# A nanobody against a MADF domain-containing protein

The binder covers a two-part surface on a MADF domain-containing protein from Ditrysia: a mostly helical, polar patch with several acidic side chains, and the C-terminal tail, which carries a pair of phenylalanines.

Target sequence: MSRWGDEKTLKFVNLYRNHECLWNPRIPQYKNNVDRNNAYQDLLTNMEDPSLTVKIIKTKIKNLRSVYHTELKKVENSKRSGSGAATVYKPSAAWFHEMNSFLGDTSEYRETTSTEMVSFSF

Starting nanobody: EVQLQASGGGFVQPGGSLRLSCAASGYNISSLNIGWFRQAPGKEREFVSAIRSGSGGTTYYADSVKGRFTISRDNSKNTVYLQMNSLRAEDTATYYCAPFILRGSGIITVNYRYWGQGTQVTVSS

Predicted starting complex, target first:
């Protein structure tokens, strides 16, 4: 897999955020293959990179989610060590913070924020 | 974090037209899905129209506005527009724009923390 720079990774995460059925397990559309496949095609189109395929996009999502959760665990572990605020681990990557803005909303850390989402049918 | 500012409201007679604008100062909204919503006094906010990010972004309309309203995006001006034609008294409301995400087919979601101030549209003779 080609190495992505920070700017390209951030673009991808912004586009991934747009498709709740790809990242929010609390909605029934998360398990809907038609919705998920349409979302992958949208990601592919909007990345505007002819070297990408849906398979590559799926792999990138999997890897980014894995790195995200590893980074989040480092933050949690640094808090429990009792090291004080100056030594709490702080992820530096912009894409992590962007990913946390919506994956954090679906986790136990941001449960109250996720209850402020309102749905509209069209 | 991102608040979108709606503008362009006003008073208009039935059958008239207005164009609303949605922009954010100092923030590029080209990667955002943008929706228009409205709230009349004593009513809940309702969906009006939406446009997805990207070139040729898919558009959506509430049944009550189809054929009369047109949503569009101009990335060179960092702005989303709602052209409202053939306005009716029932279109009177405060109009808001906000970023949205797609939950799945036919469903969009909005986080209330991103709602900015709206712009008033009043349709009266």
């Amino acid at each position: 897999m080609s190495r992505w720079g920070d700017e390209k990774t951030l673009k991808f995460v912004n586009l991934y955020r747009n498709h709740e059925c790809l990242w929010n397990p609390r909605i029934p559309q998360y398990k809907n293959n038609v919705d998920r496949n349409n979302a992958y095609q949208d990601l592919l189109t909007n990345m505007e990179d002819p070297s990408l395929t849906v398979k590559i996009i799926k792999t990138k999502i999997k890897n980014l989610r894995s790195v995200y959760h590893t980074e989040l665990k480092k933050v949690e572990n640094s808090k429990r060590s009792g090291s004080g605020a100056a030594t709490v681990y702080k992820p530096s990557a912009a894409w992590f913070h962007e990913m946390n803005s919506f994956l954090g909303d679906t986790s136990e850390y941001r449960e109250t924020t996720s209850t402020e989402m309102v749905s509209f049918s069209f | 974090e991102v608040q979108l500012q709606a503008s362009g409201g006003g008073f208009v007679q039935p059958g008239g037209s207005l164009r609303l604008s949605c922009a954010a100062s100092g923030y590029n909204i080209s990667s955002l899905n943008i929706g228009w919503f409205r709230q009349a006094p004593g009513k809940e906010r309702e969906f009006v129209s939406a446009i997805r990010s990207g070139s040729g972004g898919t558009t959506y309309y509430a049944d009550s506005v189809k054929g009369r309203f047109t949503i569009s995006r101009d990335n060179s001006k960092n702005t989303v527009y709602l052209q409202m034609n053939s306005l009716r008294a029932e279109d009177t409301a405060t109009y808001y724009c906000a970023p949205f995400i797609l939950r799945g087919s036919g469903i969009i979601t909005v986080n209330y923390r991103y709602w900015g101030q709206g712009t008033q549209v009043t349709v009266s003779s």

Numbering runs sequentially along each chain, without an antibody scheme. All structures and binding effects here are computed predictions, not measurements, and may be mistaken.

At the start, the binder's CDR3 loop spans both parts, forming backbone hydrogen bonds with target Asn18, Glu20 and Cys21 on one side and Glu116, Val118, Phe120 and Phe122 on the other. CDR1 and CDR2 meet the helical patch, while framework aromatics rest against the tail. Each candidate is built from the incumbent, the best design so far, and compared with it. Substitutions are always in the binder.

## CDR3 between the helices and the tail

The first candidate carries Arg103Tyr and Arg113Leu, both in CDR3, and ranks far worse. In the starting design, Arg103 forms a salt bridge with target Glu20, hydrogen-bonds to Cys21 and Ser119, and lies against Ile27 and Gln29. Binder Arg113 only grazes the target. The variant has no reliable pose, so its contacts are unknown, but tyrosine cannot supply the positive charge that Glu20 pairs with, which makes position 103 the likelier cause.

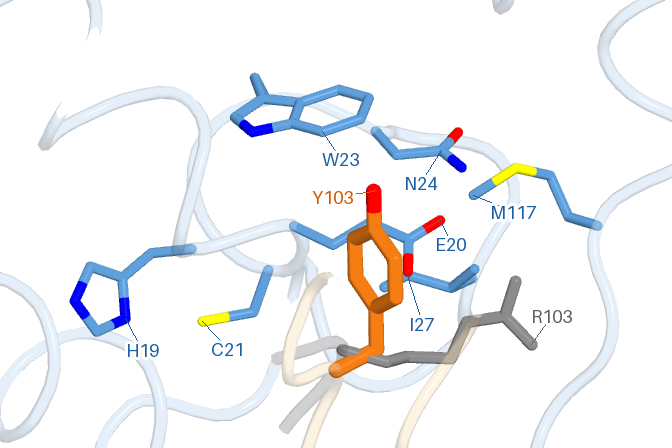
Arg103Tyr overlaid on the starting pose near target Glu20, Cys21 and Ile27, with the old side chain gray, the new one orange and target residues blue. Throughout, dashed lines are the polar contacts of just the one model drawn; the text counts only contacts that most of the models share.

With Thr109Ser and Tyr112Trp in CDR3, the design ranks better. Serine retains threonine's hydroxyl, its hydrogen bond to target Glu20 and its packing against Met117. Tryptophan keeps the backbone hydrogen bond to target Glu116, but now rests on that residue, where tyrosine rested on Val118. Binder Trp115 also gains contact with target Phe120. The broader ring may fit the tail better, though neither substitution is tested alone. Both pass into the new incumbent.

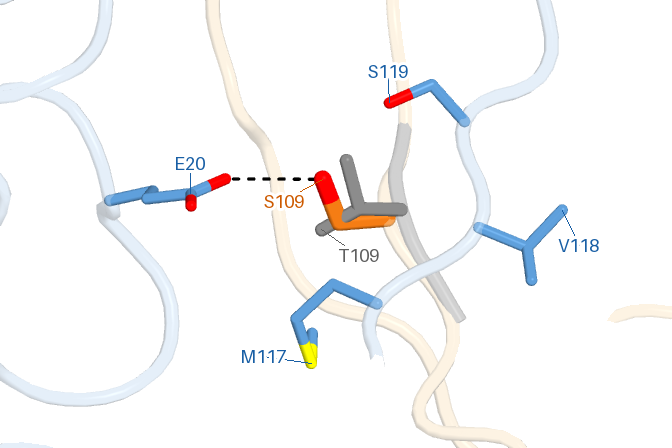
Thr109Ser beside target Glu20, Met117, Val118 and Ser119.

Ile107Trp together with Arg113Ala ranks far worse. Binder Ile107 only brushes target Gln29 and the tail from Ser119 to Phe122, and Arg113 hardly reaches target Thr113. These light contacts do not explain why the variant cannot be placed with confidence. Tryptophan may crowd the loop, or the arginine may support its shape.

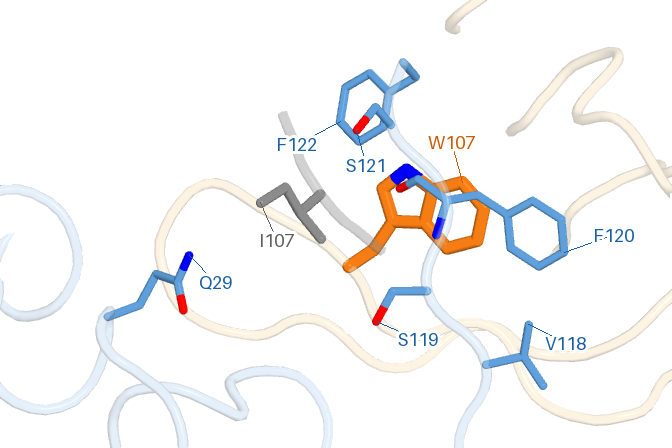
Ile107Trp overlaid on the incumbent's pose, near target Gln29 and Val118 through Phe122.

Next come Gly106Gln and Ser109Asn, and the pair ranks far worse. Binder Gly106 makes a backbone hydrogen bond with target Phe122, while Ser109 bonds to Glu20 and sits against Met117. No dependable pose emerges. Glycine permits backbone angles that glutamine disfavors, and asparagine holds its polar group farther out than serine, so either could upset the fit.

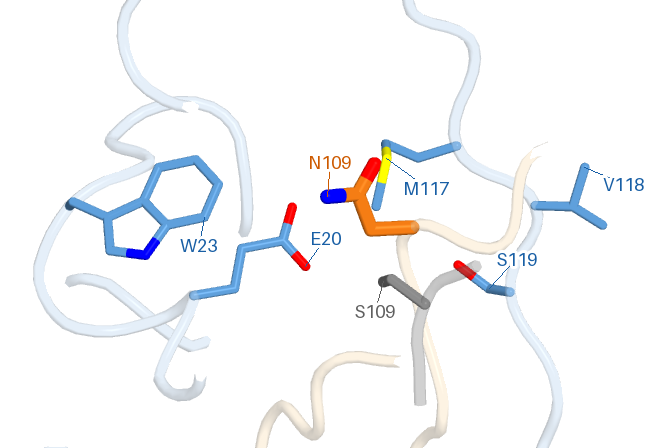
Ser109Asn overlaid on the incumbent's pose, near target Glu20, Trp23 and Met117.

## CDR2 and the flanks of CDR3

Combining Ser55Pro in CDR2 with Arg103Gly gives a candidate that ranks far worse. Binder Ser55 has only a glancing contact with target Asn46, whereas glycine at 103 removes the side chain that pairs with Glu20 and covers Ile27 and Gln29. That loss plausibly accounts for the lack of a credible pose, although proline could also distort CDR2.

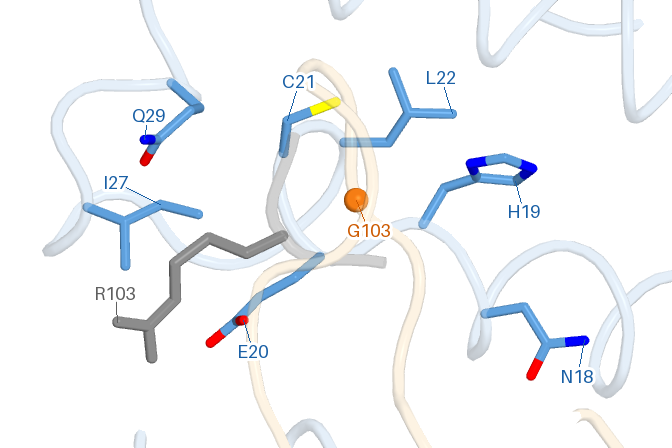
Arg103Gly overlaid on the incumbent's pose, near target Glu20, Ile27 and Gln29.

The candidate bearing Asn111His and Trp112Lys ranks far worse. In the incumbent, Asn111 lies against target Thr115 and Met117, and Trp112 both packs against Glu116 and bonds to its backbone. Lysine might seem a natural partner for glutamate, yet the complex is left without a trustworthy arrangement. A flat ring may serve better here than a flexible positive charge, though histidine could share the blame.

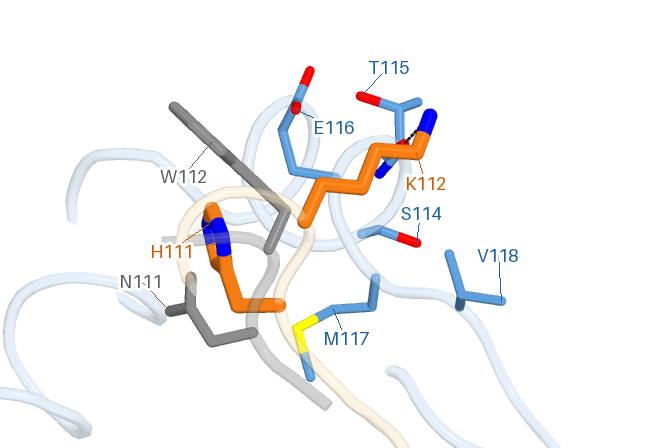
Trp112Lys and Asn111His beside target Ser114 through Val118.

Gly106Leu paired with Ile108Ser ranks far worse. Binder Ile108 nestles against target Phe120 and Phe122 and bonds to the Phe120 backbone, next to the bond between binder Gly106 and Phe122. The variant's position is unresolved. Small, polar serine probably leaves the rings poorly covered, while leucine adds bulk where there was no side chain.

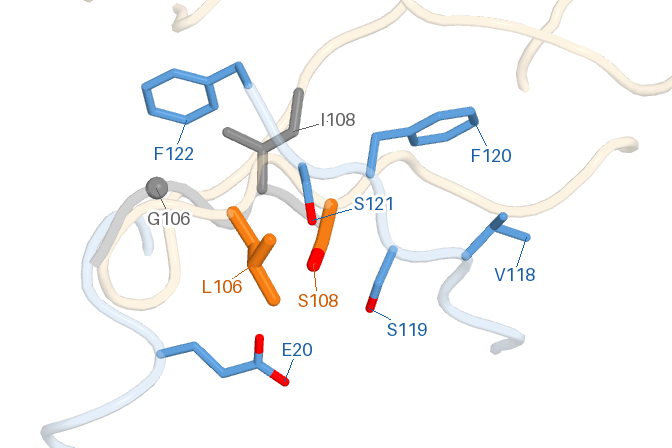
Ile108Ser and Gly106Leu overlaid on the incumbent's pose, near target Phe120, Ser121 and Phe122.

When Ser109Asn is joined by Arg113Asp, the result ranks far worse, with no reliable pose. Binder Ser109 holds a hydrogen bond to target Glu20, while Arg113 merely skims Thr113. Asparagine has now fared badly alongside different partners, suggesting limited room at 109. Reversing the charge at 113, near a tail containing target Glu116, could also contribute.

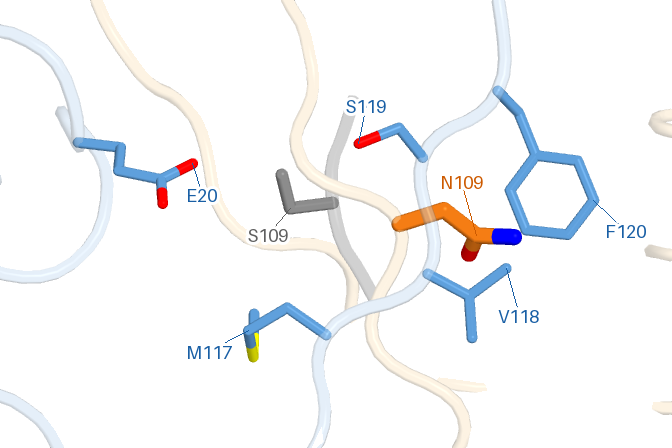
Ser109Asn overlaid on the incumbent's pose, near target Glu20 and Met117 through Phe120.

Ser55Tyr and Gly106Glu make a design that ranks far worse. Binder Ser55 scarcely meets target Asn46, but Gly106 is bonded to the backbone of Phe122. No convincing placement is found. Glutamate would put a negative charge near the target's C-terminus and, like glutamine and leucine, restrict the backbone. The effect of the bulky tyrosine cannot be separated out.

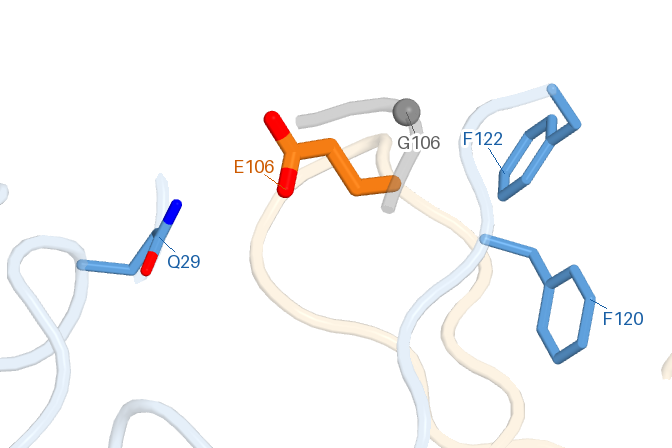
Gly106Glu overlaid on the incumbent's pose, near target Gln29, Phe120 and Phe122.

Changing neighbors with Ile108His and Ser109Asn yields a candidate that ranks far worse. The original residues link the two parts of the site, Ile108 meeting target Phe120 and Phe122, and Ser109 meeting Glu20 and Met117. The new contacts cannot be read with confidence. Histidine, though aromatic, is more polar than isoleucine and differently shaped, so both sides of this link may suffer.

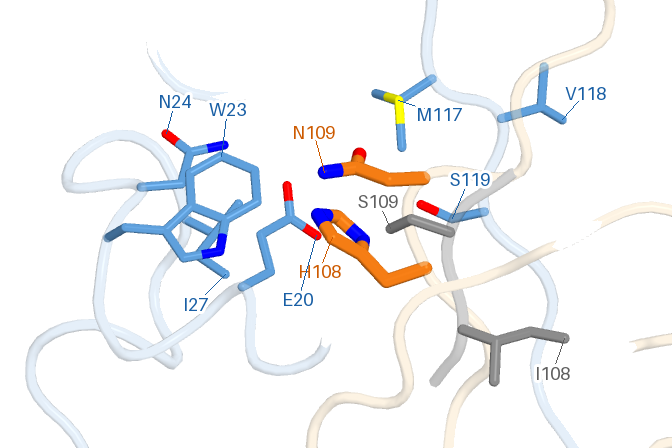
Ser109Asn and Ile108His overlaid on the incumbent's pose, near target Glu20, Trp23, Met117 and Val118.

## CDR1 and the rim of the interface

Asn33Ser in CDR1, combined with Arg103Gln, ranks far worse and gives no settled pose. Binder Asn33 is only lightly in contact with target Asn18 in this incumbent. Glutamine keeps some of arginine's length and can donate hydrogen bonds, but cannot form the salt bridge to target Glu20. Tyrosine, glycine and glutamine all lack that charge, a consistent clue, although each arrives with a second substitution.

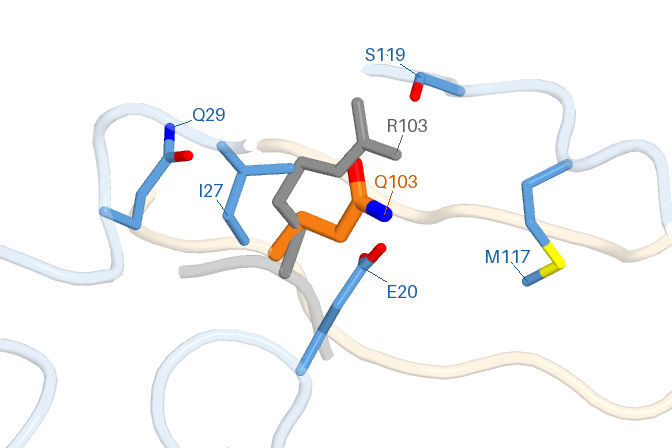
Arg103Gln overlaid on the incumbent's pose, near target Glu20, Ile27, Gln29 and Ser119.

A candidate with Gly104Ser and Arg113Ala ranks far worse. Binder Gly104 passes lightly by target Gln29 and Asp35, and Arg113 by Thr113, so direct contacts offer little explanation for the uncertain pose. Either residue may help shape CDR3. Every candidate replacing Arg113 has ranked far worse, which cautions against treating a lightly engaged residue as dispensable.

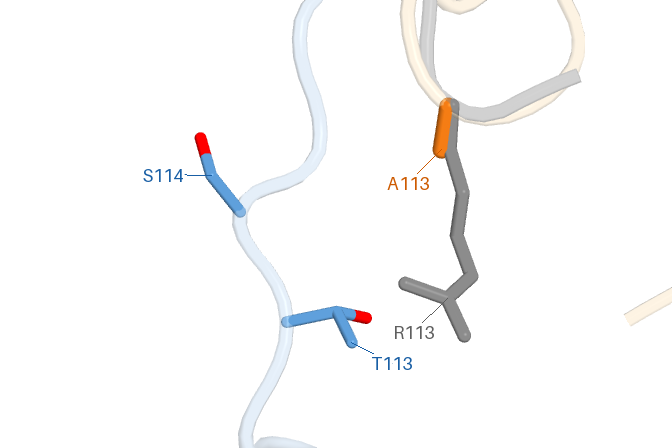
Arg113Ala overlaid on the incumbent's pose, near target Thr113 and Ser114.

Tyr27Thr in CDR1 and Asn111Asp in CDR3 produce a design that ranks better. Binder Tyr27 only grazed target Glu98, and Asn111 lay against Thr115 and Met117, but neither replacement keeps a persistent target contact. Elsewhere, binder Leu102 gains packing against target Asn18, while Arg103 loses its hydrogen bond to Ser119. The contacts do not clearly explain the gain, which may reflect a subtle resettling of the loops. Both substitutions are carried forward in the new incumbent.

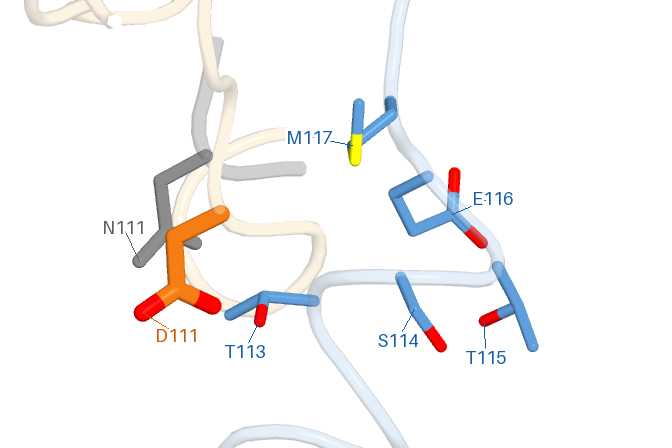
Asn111Asp beside target Thr113 through Met117.

## Around the tip of CDR3

The pairing of Phe100Glu with Ser105Gly ranks far worse. Binder Ser105 hydrogen-bonds to target Asp35 through both backbone and side chain, and glycine has no hydroxyl to offer. Binder Phe100 has little contact with target Asn18, but a charge in its place could disturb the base of the loop. With no reliable pose, both explanations remain open.

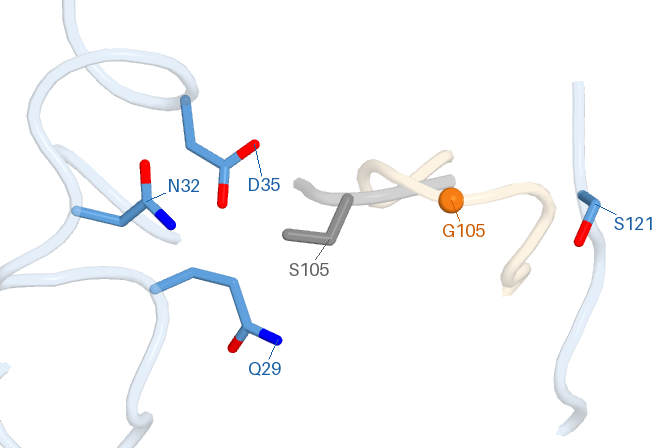
Ser105Gly overlaid on the incumbent's pose, near target Gln29, Asn32 and Asp35.

With Gly104Ala and Ile108His, the candidate ranks far worse and cannot be positioned dependably. Binder Gly104 sits just within reach of target Gln29 and Asp35, while Ile108 covers Phe120 and Phe122. As before, a more polar residue at 108 probably suits those rings less well. Even alanine's methyl group at 104 might also strain the turn.

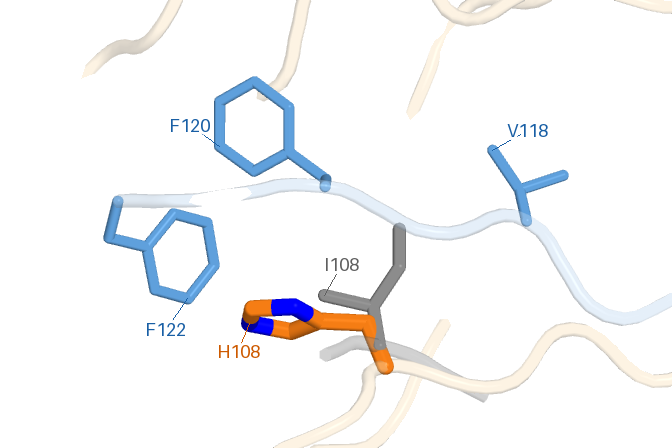
Ile108His overlaid on the incumbent's pose, near target Val118, Phe120 and Phe122.

Ser55Lys alongside Gly106Phe ranks far worse. In this incumbent, Ser55 makes a backbone hydrogen bond to target Asn46, whereas lysine only brushes Asn46 and Glu48. Phe106, like the glycine it replaces, has just marginal contact with target Phe120 and Phe122, so the added ring gains no real packing. The binder shifts, losing the hydrogen bond from Asn33 and the packing from Leu102 to target Asn18. Added bulk at either site may displace it.

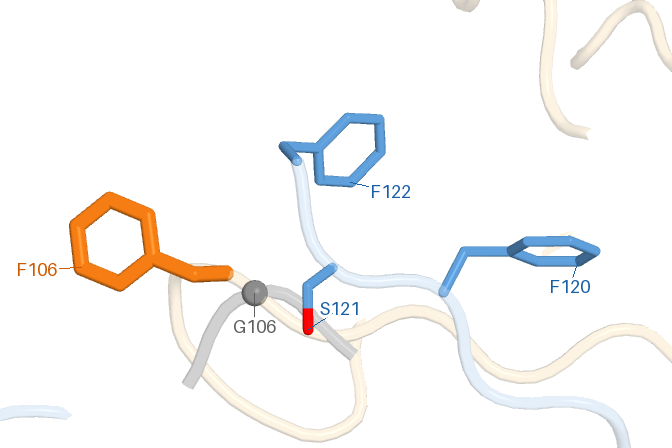
Gly106Phe beside target Phe120, Ser121 and Phe122.

## What the predictions favor

The best design carries Tyr27Thr, Thr109Ser, Asn111Asp and Tyr112Trp. It ranks far better than the start, with moderate confidence in its predicted interface.

Final nanobody: EVQLQASGGGFVQPGGSLRLSCAASGTNISSLNIGWFRQAPGKEREFVSAIRSGSGGTTYYADSVKGRFTISRDNSKNTVYLQMNSLRAEDTATYYCAPFILRGSGIISVDWRYWGQGTQVTVSS

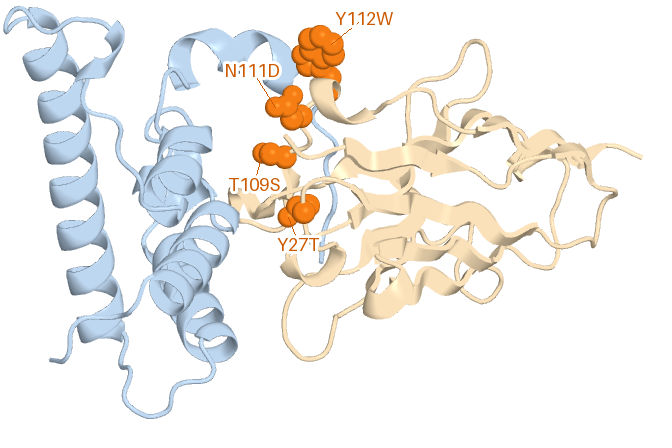
The final complex, with the target pale blue, the binder pale orange and side chains that differ from the start as orange spheres.

On the helical patch, the predictions favor matching the target's acids: binder Arg103 and a small hydroxyl at 109 for Glu20, Ser105 for Asp35, and Arg52 for Asp42. Binder Ile101 supplies nonpolar packing against target Asn18, Glu20 and Trp23, supported by Leu102's backbone bonds and by hydrogen bonds from Asn33 to target Asn18 and Ser55 to target Asn46.

Along the tail, they favor hydrophobic cover for target Phe120 and Phe122 from binder Ile108, Phe47 and Tyr60, and an aromatic residue at binder position 112, with tryptophan lying against target Glu116. Binder positions 27 and 111 need no lasting target contact.

Because every substitution comes in a pair, the cautions are inferences. The predictions favor keeping the binder's glycines at 104 and 106 and arginines at 103 and 113, and avoiding polar residues at 108, asparagine at 109, lysine at 112, and proline or bulky side chains at 55.